Q: The target is a phage head closure protein from Priestia: MLYRDIAYLITTEIQKISGVQKLVSTGKQMVFVNKKDIGTQEFYLASQSGIKLELMLNMHTLDYNSQEYLEFNSKTYKIIRTYDKGEQIELKCQAYGGKF

The starting binder is a nanobody: QVQLVESGGGLVQTGGSLRLSCAASGRTFRLYTMGWFRQAPGKEREFVSSIRWSNGSTFYANSVKGRFTISRDNAKNTVYLQMNSLKAEDTAVYYCAASNSVGPMMSAADEDNYWGQGTQVTVSS

Where do they meet?

A: At the target's strand from I79 to D84, nearby I89, and the loop from Y64 to E68. Numbering runs sequentially along each chain, without an antibody scheme; residues named from 61 to 89 are the target's, and all others the binder's. Every structure and outcome here is computed rather than measured. Each variant is made from the best design so far, the parent, and compared with it.

Q: Binder N100 hydrogen-bonds to target R81 and T82, while its CDR3 neighbour S101 grazes I80 and R81. Does N100T with S101Y help, hurt or do nothing?

A: It hurts predicted binding. The variant cannot be placed reliably, so contacts cannot show which substitution is responsible.

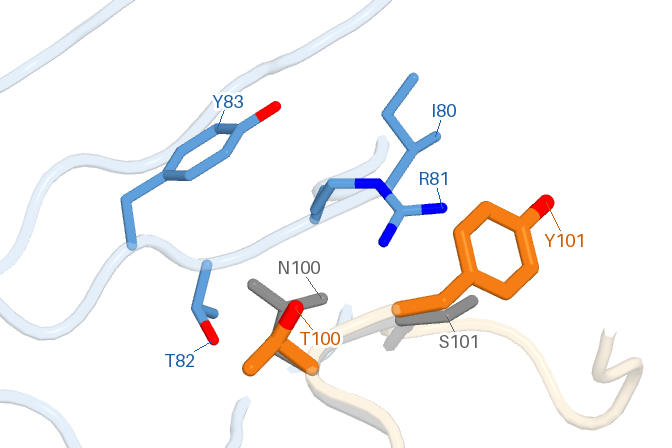
N100T and S101Y laid onto the parent's pose, with old side chains gray, new ones orange and target I80 to Y83 blue. In every panel, a dashed line is a polar contact in that particular model; the text goes by what most predictions agree on, which may be fewer bonds.

Q: S54, in CDR2, brushes target S66. In which direction does S54R push binding?

A: Downward, by prediction. No dependable pose emerges, though arginine may be too long to fit beside this loop.

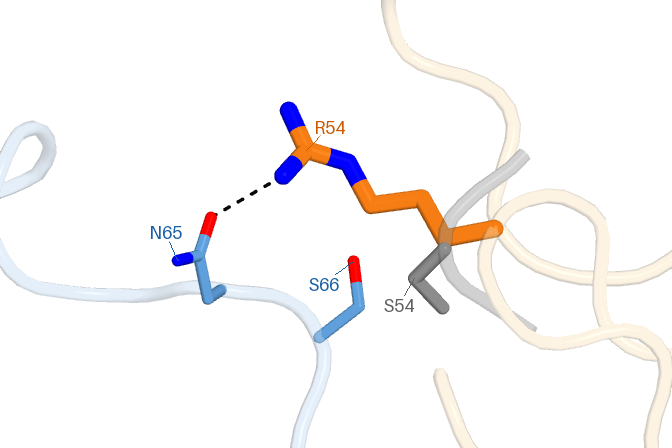
S54R beside target N65 and S66.

Q: L31, in CDR1, rests against target Y64, and S101 skims I80 and R81. True or false: L31H with S101T binds less tightly than the parent.

A: False; it is predicted to bind far more tightly and becomes the parent. H31 keeps Y64, reaches I89 and hydrogen-bonds to S66, while T101 still only skims the strand. This pair alone cannot tell us which matters.

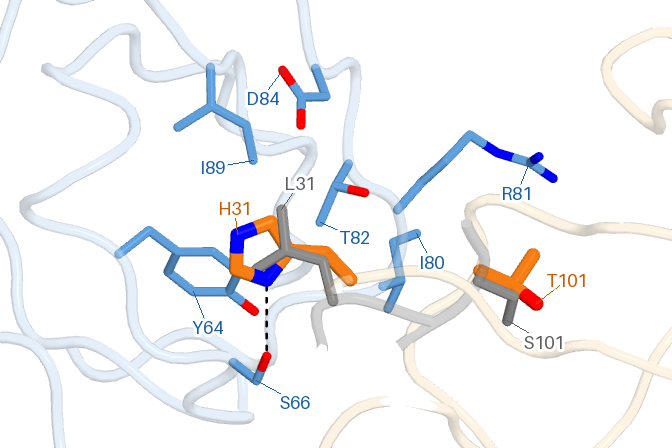
L31H and S101T with target Y64, S66, I80, R81 and I89.

Q: Binder R52 forms a salt bridge with target E68, and T101 grazes I80 and R81. Does R52L with T101V strengthen the hold?

A: No, modelled binding weakens. V101 leans on R81, but L52 hardly reaches E68. The lost charge pairing may outweigh the added packing.

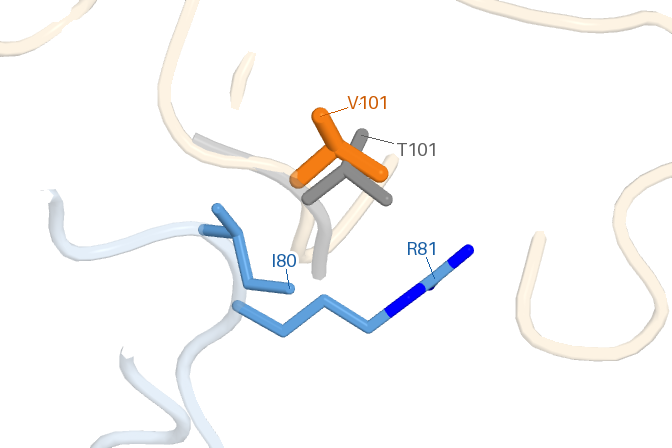
T101V beside target I80 and R81.

Q: N100 grips target R81 and T82, and binder D110 pairs with R81's charge. How would you describe the impact of N100G with D110S?

A: Strongly negative, the prediction says. G100 keeps backbone bonds to T82, and binder S99, T101, S110 and N113 hydrogen-bond to R81. These apparently cannot make up for losing both the asparagine side chain and the salt bridge.

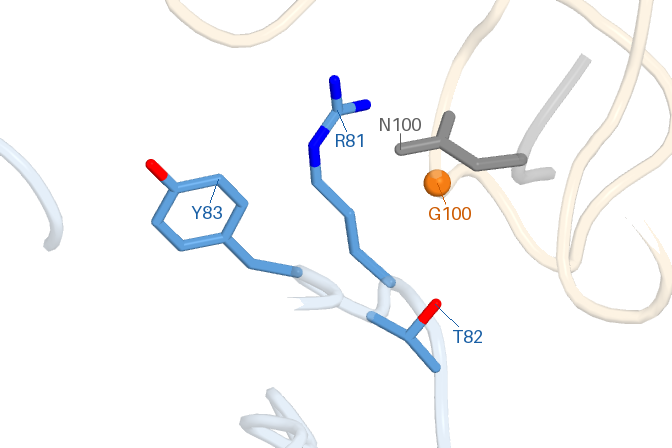
N100G beside target R81, T82 and Y83.

Q: H31 lies against target Y64 and I89 and hydrogen-bonds to S66. Is reverting it, H31L, helpful, harmful or neutral?

A: Neutral in the prediction, so the parent stays. Leucine trades the S66 bond for contact with D84, and packing against R81 shifts from N100 to T101. This suggests S101T supplies most of the earlier gain, although its light contacts don't explain why.

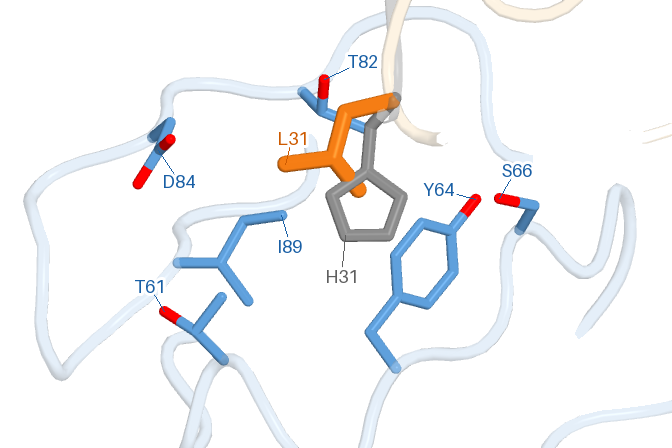
H31L among target Y64, S66, D84 and I89.

Q: Binder M105 has no lasting contact with the target. Which way does binding move if M105E accompanies H31L, which removes that S66 bond?

A: Nowhere much; computed binding stays put. L31 again meets Y64, D84 and I89. E105 engages nothing consistently, which probably explains why its charge is tolerated.

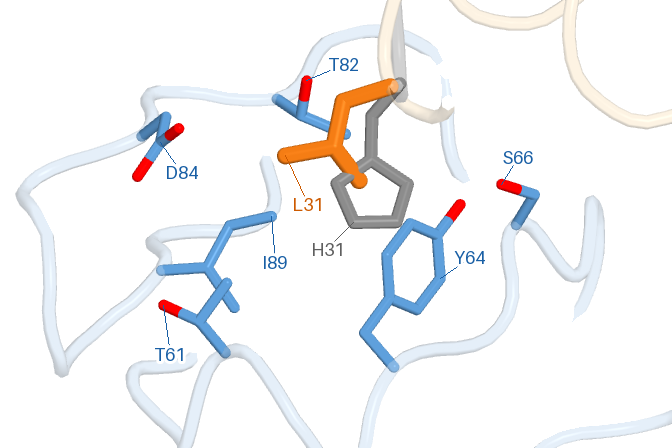
H31L with target Y64, S66, D84 and I89.

Q: Binder R30 hydrogen-bonds to target N65, and R52 pairs with E68. True or false: R30L with R52W loosens binding.

A: False; predicted binding is roughly equal. L30 disengages and binder R27 loses its salt bridge to D84, but W52 lies against S66 and E68, and S54 bonds to S66. The gains plausibly offset the losses.

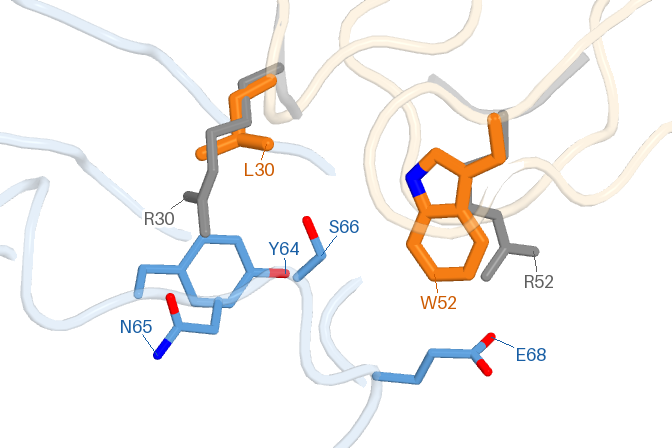
R30L and R52W with target Y64, N65, S66 and E68.

Q: N100 packs against and hydrogen-bonds to both R81 and T82 on the target. Does N100S alone strengthen binding?

A: No, predicted binding is far weaker, with no trustworthy pose. Serine is polar too, but probably too short to reproduce the bonds of asparagine's amide.

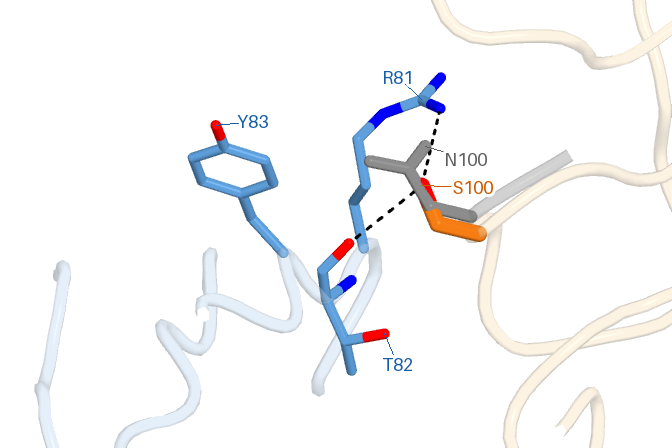
N100S beside target R81, T82 and Y83.

Q: What is the impact of R52W with T101V, given R52's bridge to target E68 and T101's light touch on I80 and R81?

A: Negligible, by prediction. W52 covers S66 and E68, while V101 only grazes the strand. Since R52L with the same valine fares worse, position 52 seems to need either charge or enough bulk to reach the loop.

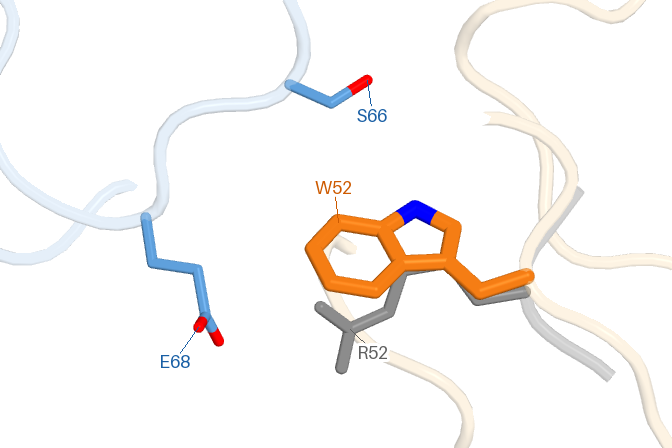
R52W beside target S66 and E68.

Q: Binder V102 nestles among target E68, I79, I80 and R81, bonding backbone to backbone with I80, and R52 pairs with E68. How do you rate R52Y with V102Q?

A: It hurts predicted binding badly, and the pose is uncertain. As position 52 tolerates another aromatic, I suspect polar glutamine in valine's snug site, but neither substitution is isolated.

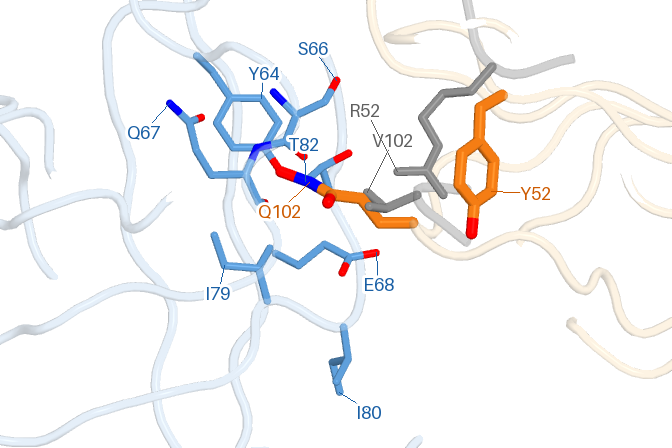
R52Y and V102Q with target S66, E68, I79 and I80.

Q: R30 bonds to target N65, and N100 to R81 and T82. Where does R30Q with N100S push binding?

A: Far downward in the prediction, leaving no clear pose. N100S does that alone, so this says little about glutamine at 30.

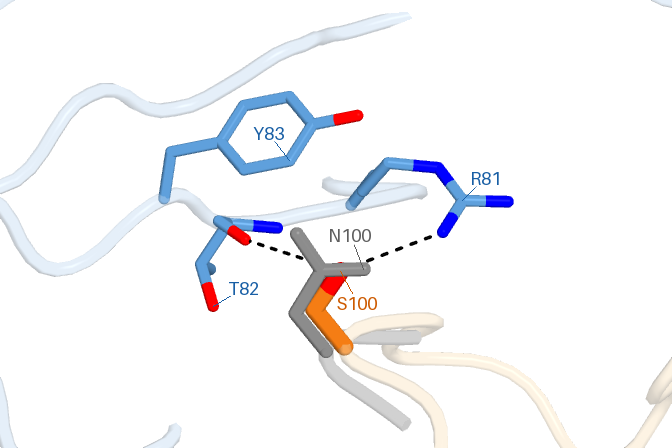
N100S with target R81, T82 and Y83.

Q: H31 contacts target Y64, S66 and I89, and T101 brushes I80 and R81. True or false: H31L with T101E binds less tightly than the parent.

A: True, far less tightly by prediction, and it cannot be positioned reliably. H31L alone is neutral, which implicates glutamate. Despite R81's positive charge nearby, a carboxylate may be costly to bury here.

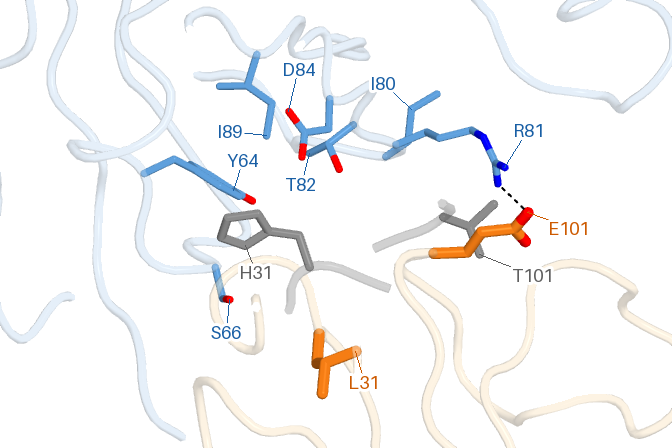
H31L and T101E with target Y64, S66, I80, R81 and I89.

Q: T101 only just reaches target I80 and R81. Does T101L strengthen the hold?

A: Yes, it strengthens predicted binding, and this variant becomes the parent. L101 packs against R81. Arginine has a hydrocarbon stem beneath its charged tip, which probably suits leucine.

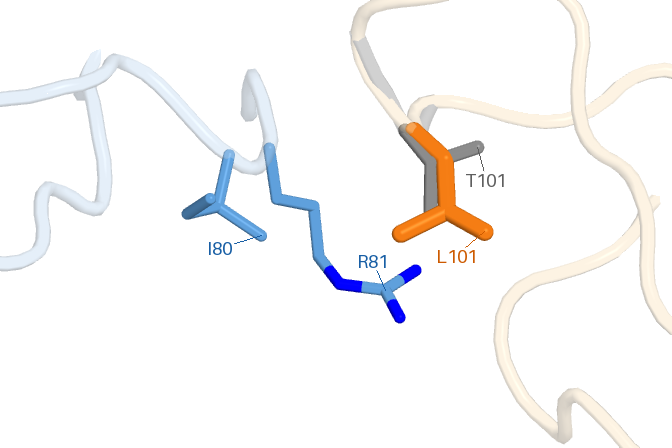
T101L beside target I80 and R81.

Q: L101 now rests on target R81, and S54 grazes S66. How would you describe S54I with L101W?

A: Strongly negative for computed binding. W101 still meets R81 and I54 presses against N65 and S66, while R27 loses its bridge to D84. Either larger side chain might nudge the binder out of position; the contacts don't settle it.

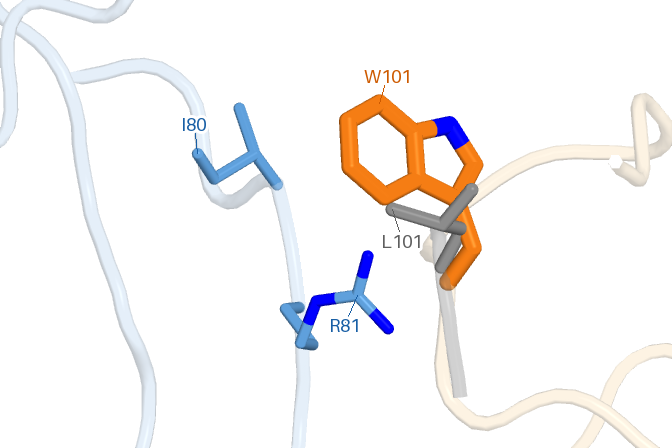
L101W beside target I80 and R81.

Q: R30 hydrogen-bonds to target N65 and the Y64 backbone, and L101 leans on R81. Does R30N with L101S help, hurt or neither?

A: It hurts greatly in the prediction, with no reliable pose. Serine presumably gives up leucine's packing, consistent with its poorer showing against threonine, though shortening R30 may contribute.

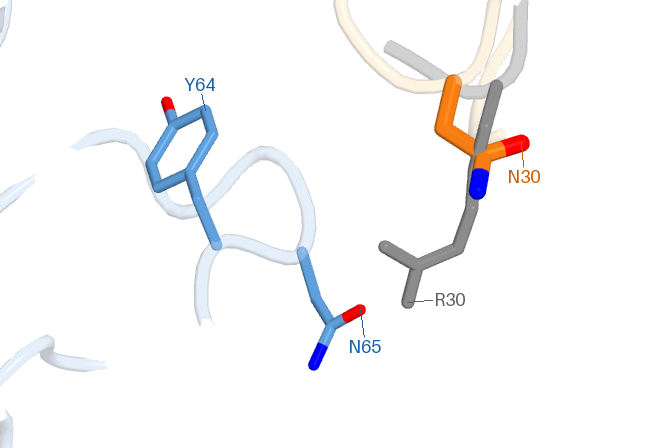
R30N beside target Y64 and N65.

Q: H31 touches target Y64, N65 and I89 and bonds to S66, while binder W53 has no stable partner. In which direction does H31L with W53R push binding?

A: Upward, by prediction, making this the parent. L31 meets Y64, D84 and I89; R53 lies against S66 and T82 and hydrogen-bonds to T82. R52 regains its bridge to E68, and S54 bonds to E68 and rests on S66, although R30 loses its N65 bond and N100 its packing on T82. With H31L neutral in an earlier parent, the likelier cause is R53 linking loop and strand.

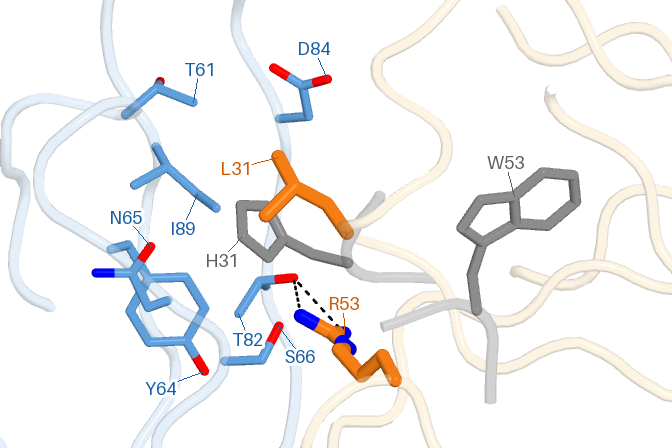
H31L and W53R among target Y64, S66, T82, D84 and I89.

Q: N100 bonds to target R81 and T82, and V102 sits among E68, I79, I80 and R81. True or false: N100Y with V102L weakens binding.

A: True; predicted binding is far weaker, and no convincing pose appears. Larger side chains may prevent backbone pairing with the strand, but their separate effects are unknown.

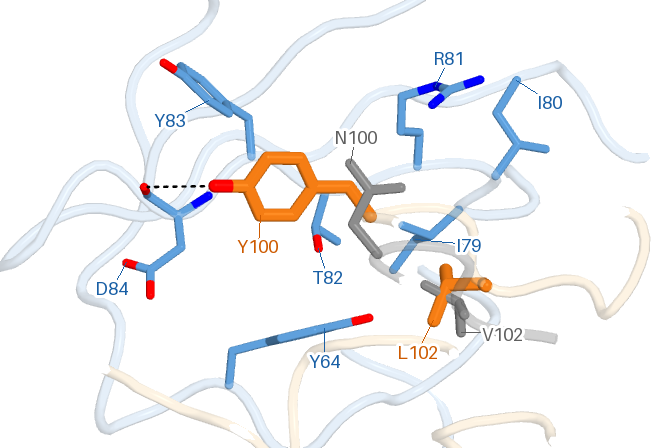
N100Y and V102L with target I79, I80, R81 and T82.

Q: Which design comes out best overall?

A: The one carrying W53R and S101L, with position 31 back at leucine. It is predicted to bind far better than the start, with a confidently modelled interface: QVQLVESGGGLVQTGGSLRLSCAASGRTFRLYTMGWFRQAPGKEREFVSSIRRSNGSTFYANSVKGRFTISRDNAKNTVYLQMNSLKAEDTAVYYCAASNLVGPMMSAADEDNYWGQGTQVTVSS

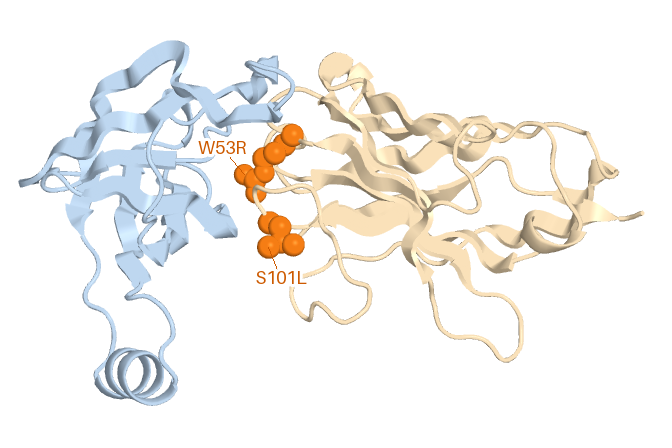
The whole final complex, target pale blue and binder pale orange, with side chains that differ from the start as orange spheres.

Q: What does this target want from a binder?

A: The predictions favor a CDR3 that pairs its backbone with target I80 and T82 and surrounds R81. That means asparagine at 100 for hydrogen bonds, leucine at 101 for packing and compact valine at 102, with D110 and D112 meeting R81's charge.

In CDR2, they favor arginine at 53 reaching target T82, arginine or tryptophan at 52 facing E68, and small serine at 54. In CDR1, leucine or histidine at 31 can cover target Y64 and I89.

They argue most clearly against replacing N100, or placing glutamate at 101, leucine at 52 or arginine at 54. Changing V102, or using tryptophan at 101 or isoleucine at 54, also looks risky, though that evidence comes only from paired substitutions.